# Reading an interface: a minibinder against an archaeal helix-turn-helix protein

Target, an HTH domain-containing protein from Archaea (possibly one domain of it): MRTKQHKDMKKLVENMLSGSIPENAMIFLNADDIPEVFTKQRLALIRKIHEGHPESIQALADALGRKKQAVHRDLKLLLGHNVVGLEKKGREVVPTVTKEYIYVPLMT

Starting binder, a 79-residue minibinder: MKKTIRFKVKNPEDGLLQVIVEVDGKEVFVFFLIYPPKNAEEAVKLVIKKFGKLPEEGEVYVLEGEGDEVEEEIEFELE

Backbone model:
Amino acid sequence: MRTKQHKDMKKLVENMLSGSIPENAMIFLNADDIPEVFTKQRLALIRKIHEGHPESIQALADALGRKKQAVHRDLKLLLGHNVVGLEKKGREVVPTVTKEYIYVPLMT
Amino acid sequence: MKKTIRFKVKNPEDGLLQVIVEVDGKEVFVFFLIYPPKNAEEAVKLVIKKFGKLPEEGEVYVLEGEGDEVEEEIEFELE
Repeated sequence: MRTKQHKDMKKLVENMLSGSIPENAMIFLNADDIPEVFTKQRLALIRKIHEGHPESIQALADALGRKKQAVHRDLKLLLGHNVVGLEKKGREVVPTVTKEYIYVPLMT
Repeated sequence: MKKTIRFKVKNPEDGLLQVIVEVDGKEVFVFFLIYPPKNAEEAVKLVIKKFGKLPEEGEVYVLEGEGDEVEEEIEFELE
């Protein structure tokens, strides 16, 4: 396969090798650490926020069939990693998503 | 100098589609897609779009499937 967009592919490779990361990417230096943050339950939670746009933490918990306290604990952890956001709207707290990709550099 | 770039797409487990980038046969980084697109070709296009521009024709071939790997050779020069 040959490329006619030599400049674009060069920039892509340079960005990848330099570690230039889009703002909506989360970086891990070791892929083995990803499951500690992105458990199956937390992935389902993140995807439910993205797909369902729940209007509150309780609405999210109901949609997941999980206890509100457990959902809030996951949201707090994900907030600390800047994977989700929490926005106050009146009496309710509305979860949002802020990351789309996980990036792992494999070269030192 | 010419470099060979290959994109490998794997869906090894539980929802995190992987796009592995090889340069000259060495894996240099991997993307995991939280919201996987409909197929492996779209996954590679998304990665290229976020880090560069996707050429309109013929540069990337991606195979979708468990255990399958897609290799695309892309020549470029590093400065």

Where do these two chains meet? On the target, the site joins a helix carrying Met9, Leu12, Val13 and Met16 to a strand running through Tyr101, Ile102, Tyr103 and Val104. Pro22, Asn24 and Ala25 lie nearby, as do Ile34, Arg47 and Lys99. The surface is largely greasy, with tyrosines and some charge at its edges.

The binder lays its strand 3, residues 27 to 33, along the target's strand, with backbone hydrogen bonds between them. Phe51, on helix 1, reaches Leu12, Met16, Ile21 and Pro22.

All structures and outcomes here are computed, not measured: plausible, but unconfirmed. Each mutant is compared with the parent, the best design so far, and its substitutions carry forward only if it becomes the new parent.

## 1. Glu27→Ile / Phe31→Leu / Phe51→Met

What happens when two phenylalanines become aliphatic, while strand 3 also trades a charge for isoleucine?

Result: the predicted effect is negative, and the parent stays. Before the change, Phe31 packs against Tyr103, Phe51 fills its pocket around Leu12, Met16, Ile21 and Pro22, and Glu27 only grazes Leu106. The model finds no trustworthy arrangement for the mutant, so its new contacts cannot be read, nor the blame divided.

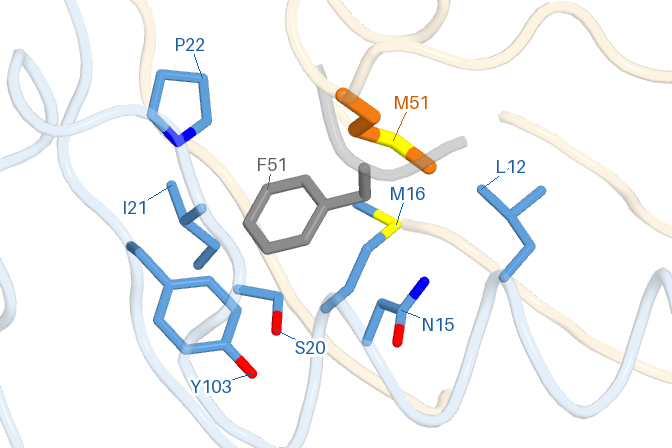
Phe51→Met, with the old side chain in gray, the new one in orange and target residues including Leu12, Met16 and Pro22 in blue. These views use one predicted model apiece and draw its polar contacts as dashes; some don't hold up in repeat predictions, and the text doesn't count them.

## 2. Asp14→Asn / Lys50→Glu

One substitution removes a negative charge from a loop; the other reverses a charge on helix 1. How does the target respond?

Result: predicted affinity rises, and this mutant becomes the parent. Asp14 gives up its salt bridge with the target's Lys40, and Asn14 merely grazes Leu43. Glu50 keeps Lys50's packing on Tyr101 and adds a hydrogen bond to Asn24. That polar contact may help, though the pair is not separated.

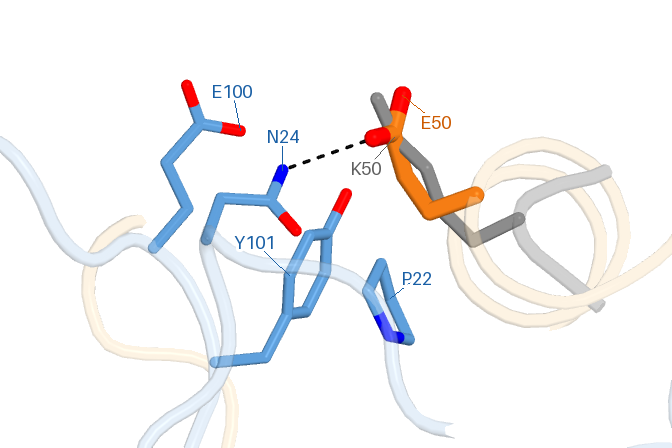
Lys50→Glu beside the target's Asn24 and Tyr101.

## 3. Val28→Lys / Glu57→Asp

Can strand 3 carry a lysine where it meets the end of the target's chain?

Result: the mutant is predicted to diminish binding, so the parent stays. Val28 packs on Met107 and pairs through its backbone with Leu106 and Met107. Lys28 keeps only the pairing with Leu106. A charged side chain probably suits this greasy edge less well. Residue 57 has no steady target contact before or after.

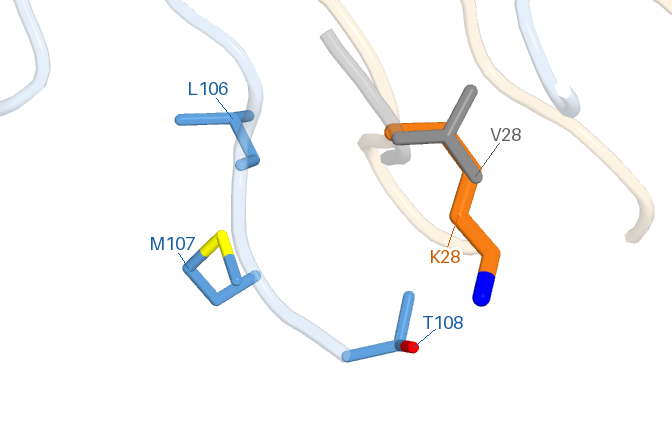
Val28→Lys near the target's Leu106 and Met107.

## 4. Phe31→Ile / Phe76→Leu

Two aromatic rings give way to smaller aliphatic side chains, one on strand 3 and one on strand 5. Is that surface lost or well traded?

Result: the predicted effect is strongly positive, and both substitutions join the parent. Phe31 touches Met16 and Tyr103; Ile31 touches Tyr101 and Tyr103. Phe76 leaves Lys10, and Leu76 finds no steady partner. The pose shifts, and Phe51 gains Tyr103 but loses Leu12. Ile31 may fit better between the tyrosines, but the contacts do not fully explain so large a gain.

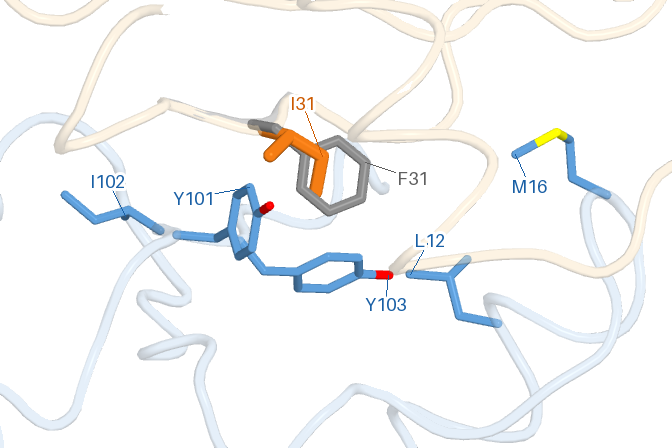
Phe31→Ile near the target's Met16, Tyr101 and Tyr103.

## 5. Glu27→Lys / Glu50→Met

What if both of these acidic side chains go, one to lysine and one to methionine?

Result: predicted affinity falls sharply, and the parent stays. Met50 still packs on Tyr101, as Glu50 does, and residue 27 only grazes the target either way. The visible damage is next door: as the pose shifts, Phe51 loses Pro22, Ala25 and Tyr101. Which substitution causes this remains open.

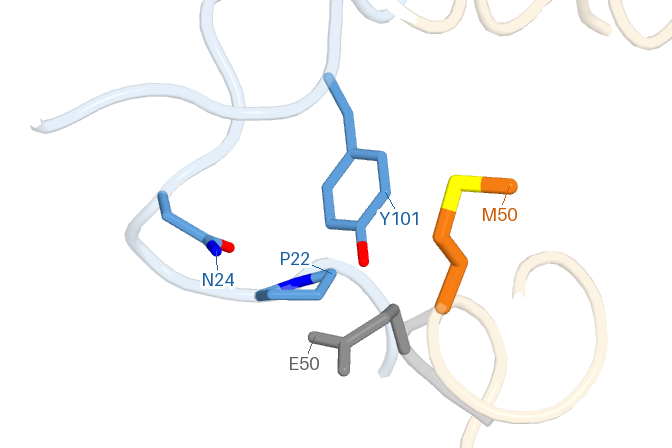
Glu50→Met near the target's Pro22, Asn24 and Tyr101.

## 6. Val21→Tyr / Phe32→Met / Glu50→Phe

Does a larger greasy side chain at position 50 add to the interface when positions 21 and 32 change too?

Result: the mutant is predicted to diminish binding greatly, leaving the parent in place. Phe50 takes up Pro22, Ala25 and Tyr101, exactly the contacts that Phe51 loses, so the two rings probably compete for one patch. Met32 loses Val104, while Tyr21 gives up Val21's packing on Met16 and only grazes Leu12.

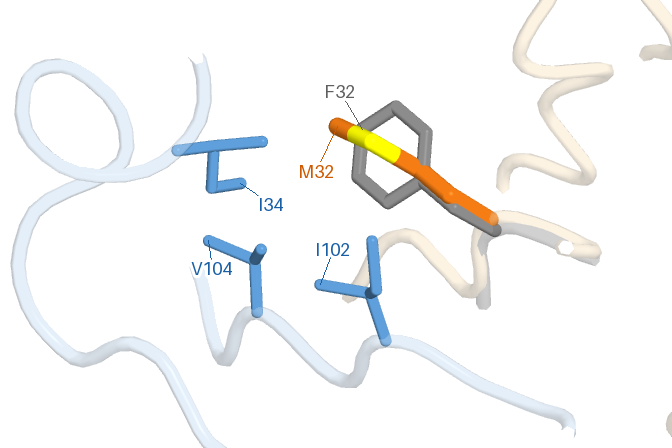
Phe32→Met near the target's Ile34, Ile102 and Val104.

## 7. Tyr35→Leu / Phe51→Tyr

One tyrosine disappears from a loop and another appears on helix 1. Is the exchange even?

Result: the predicted effect is strongly negative, and the parent stays. Phe51 packs on Pro22, Ala25, Tyr101 and Tyr103, whereas Tyr51 reaches only Met16 in a shifted pose. Its added hydroxyl may sit poorly in a greasy pocket. Leu35 loses Ile46 and Arg47 but keeps His50, Val97 and Glu100.

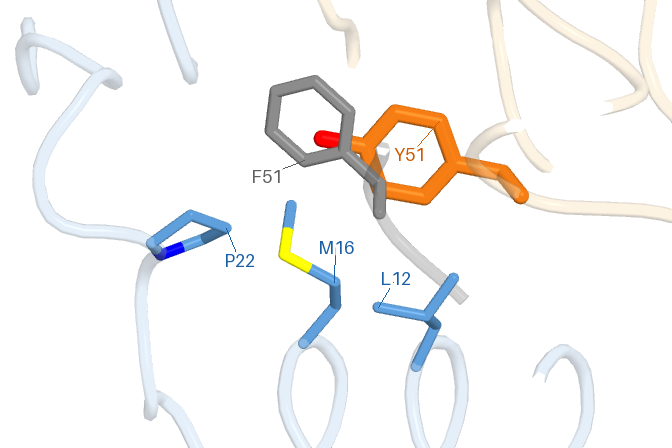
Phe51→Tyr, with the old binder laid onto the new pose, near the target's Leu12, Met16 and Pro22.

## 8. Met1→Thr / Leu33→Phe / Val62→Ile

Only one of these three positions, 33, touches the target. What does a phenylalanine do there?

Result: the mutant is predicted to boost binding and becomes the parent. Leu33 and Phe33 both pack on Tyr101; the new ring may offer it a broader aromatic surface. The pose also shifts, bringing Ile5 onto Met9, Val28 onto Leu17 and Val30 onto Val104. Residues 1 and 62 have no steady target contact, but their share is untested.

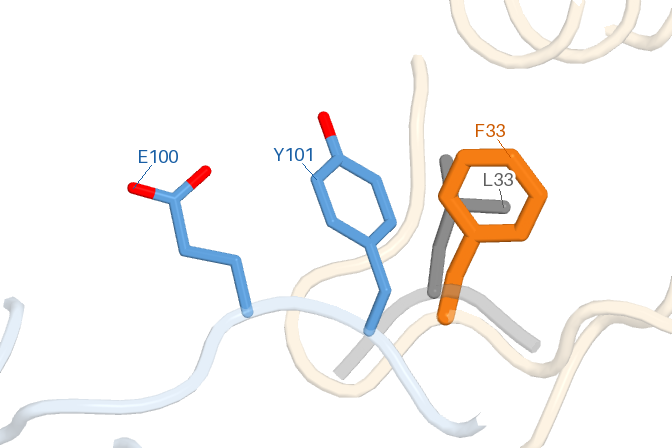
Leu33→Phe near the target's Glu100 and Tyr101.

## 9. Phe32→Tyr / Ile34→Leu

How closely does the end of strand 3 depend on the exact shape of its side chains?

Result: predicted affinity is essentially unchanged, and the parent is kept. Tyr32 holds all of Phe32's contacts: Ile34, Ile102 and Val104, plus the backbone pairing with Ile102. Leu34 keeps those of Ile34 and adds Ile46. Small losses elsewhere, such as Val28 leaving Leu17, may offset that gain.

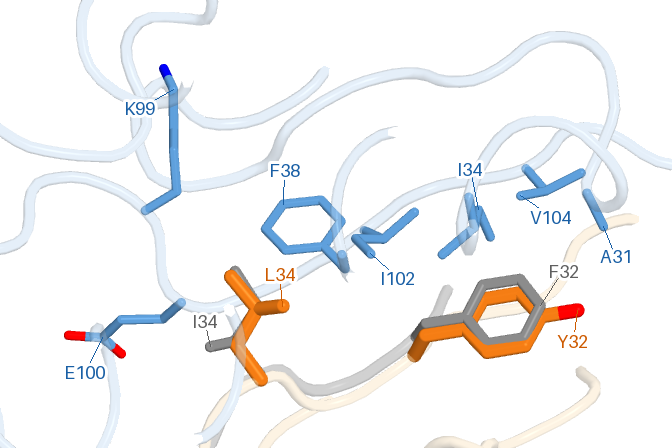
Ile34→Leu and Phe32→Tyr near the target's Ile34, Phe38 and Ile102.

## 10. Ile31→Ala / Phe33→Leu

What remains when strand 3 is trimmed at two neighboring positions?

Result: predicted affinity drops heavily, so the parent stays. Ile31 packs on Tyr101 and Tyr103, while Ala31 only grazes Ile102. Leu33 still meets Tyr101. Alanine is probably too small to cover the tyrosines, though the return to leucine at 33 may also cost something.

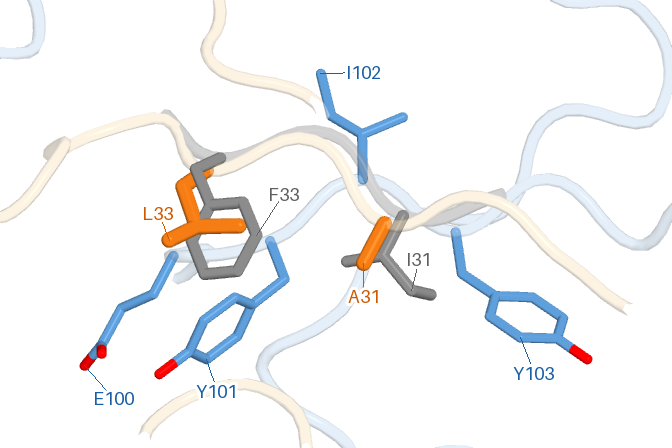
Phe33→Leu and Ile31→Ala near the target's Tyr101 and Tyr103.

## 11. Glu50→Ile / Phe51→Trp

If a phenylalanine fills the helix 1 pocket, does a bigger ring fill it better, with isoleucine beside it?

Result: the predicted effect is negative, and the parent stays. Trp51 keeps Pro22 and Tyr103 but loses Ala25 and Tyr101. Ile50 adds Pro22 to its packing on Tyr101, which does not make up the difference. The larger indole may simply be too bulky here.

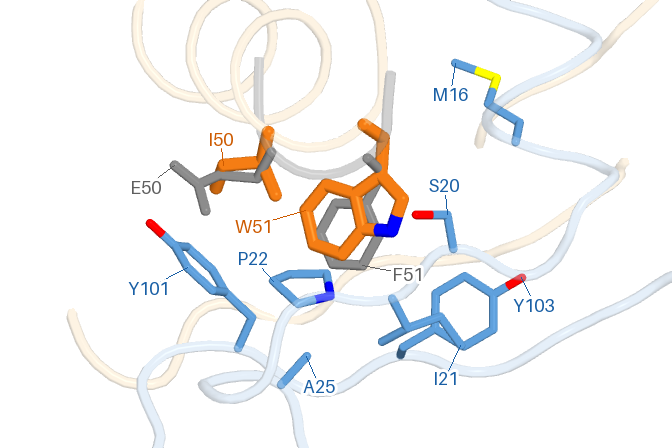
Phe51→Trp and Glu50→Ile near the target's Pro22, Ala25 and Tyr103.

## 12. Ile31→Arg / Phe32→Ile

Can arginine work between two target tyrosines while its neighbor loses a ring?

Result: the mutant is predicted to diminish binding by a wide margin, and the parent stays. Arg31 keeps Tyr101 but loses Tyr103. Ile32 retains Ile102 and its backbone pairing, yet drops Ile34 and Val104. A charge at 31 and less bulk at 32 are both plausible costs.

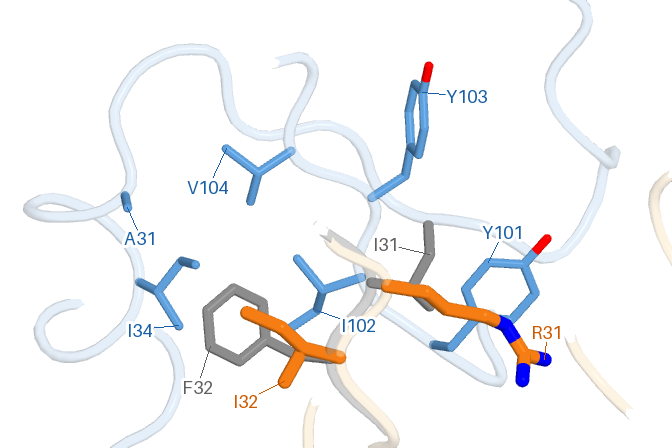
Phe32→Ile and Ile31→Arg near the target's Ile34, Tyr101 and Tyr103.

## 13. Phe32→Tyr / Tyr35→Leu / Ile62→Lys

Tyr32 returns, now with Leu35 and a lysine far from the target. What changes?

Result: no real change in affinity is predicted, and the parent is kept. Tyr32 again preserves Phe32's contacts. Leu35 gives up Ile46 and Arg47, but Ile34 picks up Ile46, Pro36 packs on Arg47, and the backbone of Phe33 hydrogen-bonds to Arg47. These gains may balance the losses. Lys62 has no steady target contact.

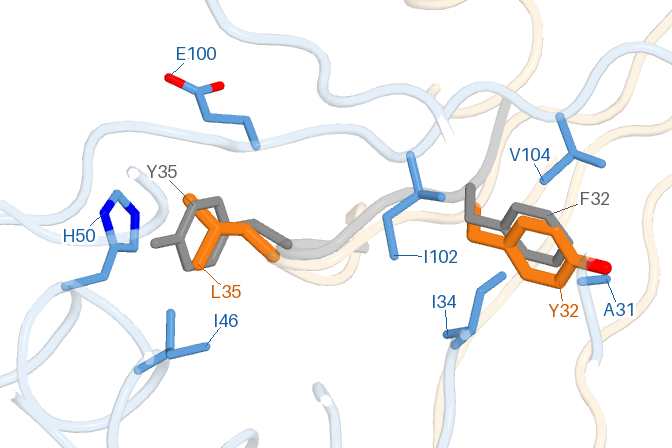
Phe32→Tyr and Tyr35→Leu near the target's Ile46, His50 and Ile102.

## 14. Ile5→Met / Phe51→His

Does a smaller, more polar ring satisfy the pocket at 51, with methionine on strand 1?

Result: the predicted effect is strongly negative, and the parent stays. His51 gains a hydrogen bond to Tyr103 but loses Pro22, Ala25 and Tyr101. Met5 loses both Met9 and Val13. One polar contact probably cannot repay that much greasy packing.

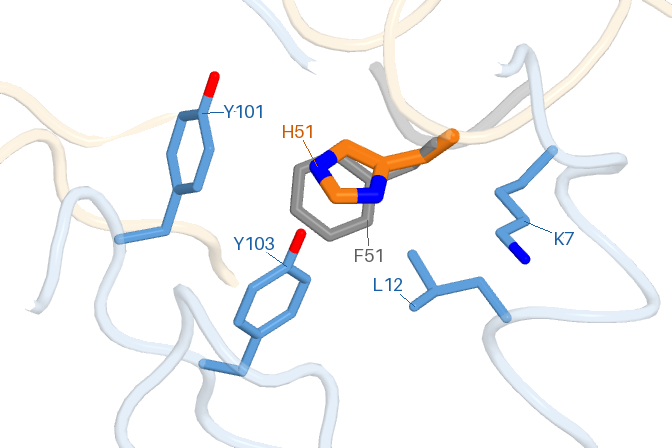
Phe51→His, with the old binder laid onto the new pose, near the target's Leu12, Tyr101 and Tyr103.

## 15. Glu27→Val / Phe33→Val / Leu76→Trp

Trp76 can cover more of the target's helix. Is more contact at one position enough?

Result: predicted affinity falls sharply, leaving the parent in place. Trp76 exchanges Met9 for His6, Lys10 and Val13, and Glu50 regains its hydrogen bond to Asn24. Against this, Ile5 loses Met9 and Val30 loses Val104. Val33 still touches Tyr101, but with less bulk and no ring. The contacts alone do not account for the size of the fall.

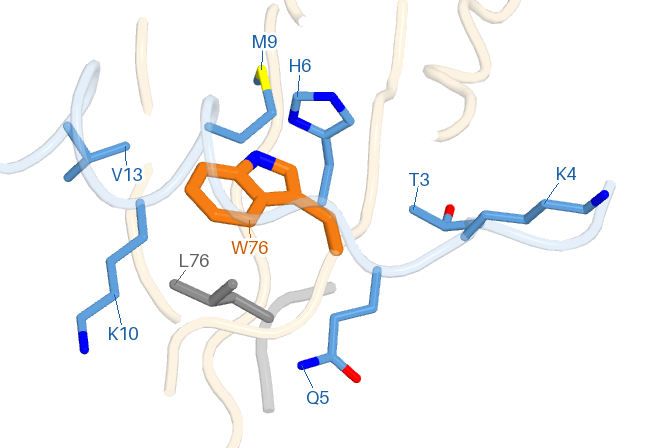
Leu76→Trp near the target's His6, Met9 and Val13.

## 16. Val30→Asp / Phe33→Thr / Ile48→Ser

Strand 3 can pair through its backbone whatever its side chains. Is the pairing sufficient?

Result: the mutant is predicted to diminish binding greatly, and the parent stays. Asp30 keeps the backbone hydrogen bonds with Val104 but loses the packing on Val104 and Leu106. Thr33 only grazes Tyr101, and Ser48 loses even Ile48's light touch on Leu12. Polar side chains probably suit this greasy surface poorly.

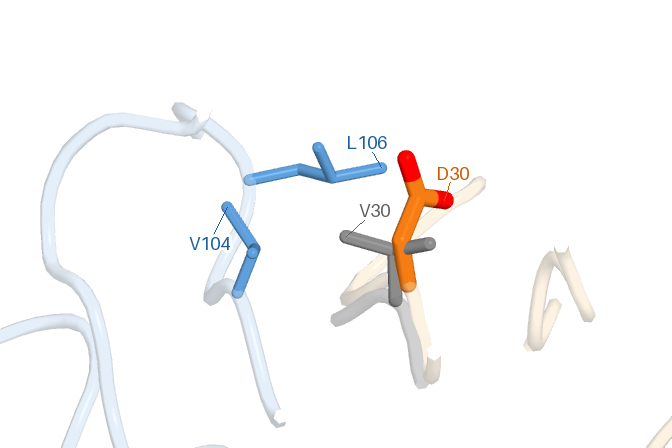
Val30→Asp near the target's Val104 and Leu106.

## 17. Phe29→Met / Phe32→Ile / Leu54→Ala

Two strand 3 rings become aliphatic, and a loop leucine shrinks. Which contacts survive?

Result: the predicted effect is negative, and the parent stays. Met29 keeps Met16 and Tyr103. Ile32 again holds Ile102 but loses Ile34 and Val104, probably for want of bulk. Residue 54 has no steady target contact in either form, though the shifted pose also costs Val30 its packing on Val104.

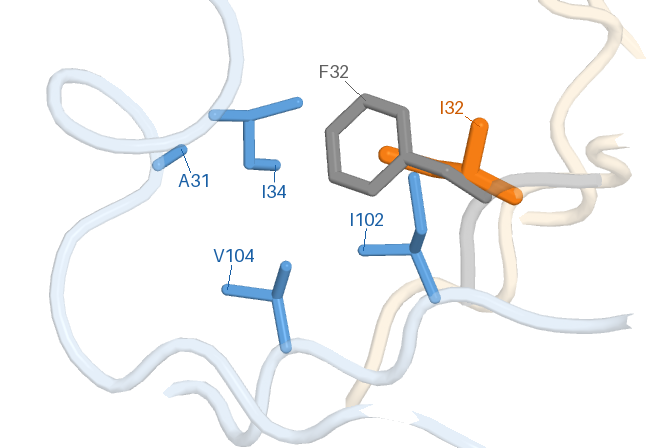
Phe32→Ile near the target's Ile34, Ile102 and Val104.

## What this target wants from a binder

The overall best is the mutant from section 8, predicted to be far better than the starting design. It carries Met1→Thr, Asp14→Asn, Phe31→Ile, Leu33→Phe, Lys50→Glu, Val62→Ile and Phe76→Leu.

Final binder: TKKTIRFKVKNPENGLLQVIVEVDGKEVFVIFFIYPPKNAEEAVKLVIKEFGKLPEEGEVYILEGEGDEVEEEIELELE

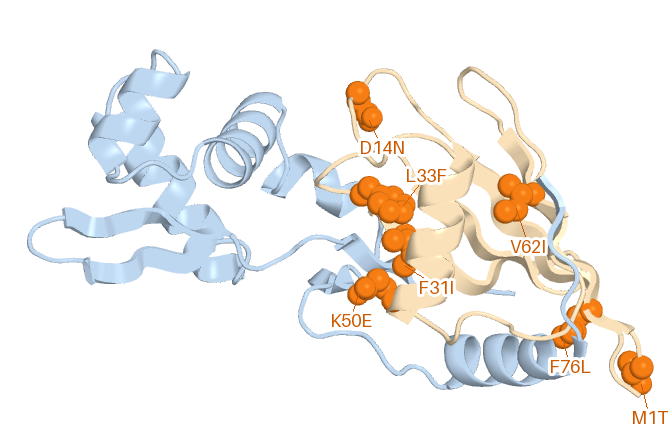
The whole final complex, with the target in pale blue, the binder in pale orange and the side chains that differ from the start as orange spheres.

The predictions favor a greasy strand 3 laid along the target's strand. Position 31 does best as isoleucine against Tyr101 and Tyr103; leucine, alanine and arginine all appear in weaker mutants. Position 32 wants a large aromatic, with tyrosine as good as phenylalanine. Position 33 favors phenylalanine on Tyr101, and position 34 accepts isoleucine or leucine. Valine looks suitable at 28 and 30, where lysine and aspartate, respectively, lose packing.

On helix 1, phenylalanine at 51 is the safest choice: methionine, tyrosine, tryptophan and histidine all accompany losses. Beside it, glutamate at 50 outperforms the greasy replacements tried.

What should be avoided? Charge or polarity facing the greasy center, and bulk that displaces Phe51. Backbone pairing, a lone hydrogen bond or extra contact at the edge does not appear to compensate. Because every mutant combines substitutions, these remain predicted tendencies, not proven rules for single positions.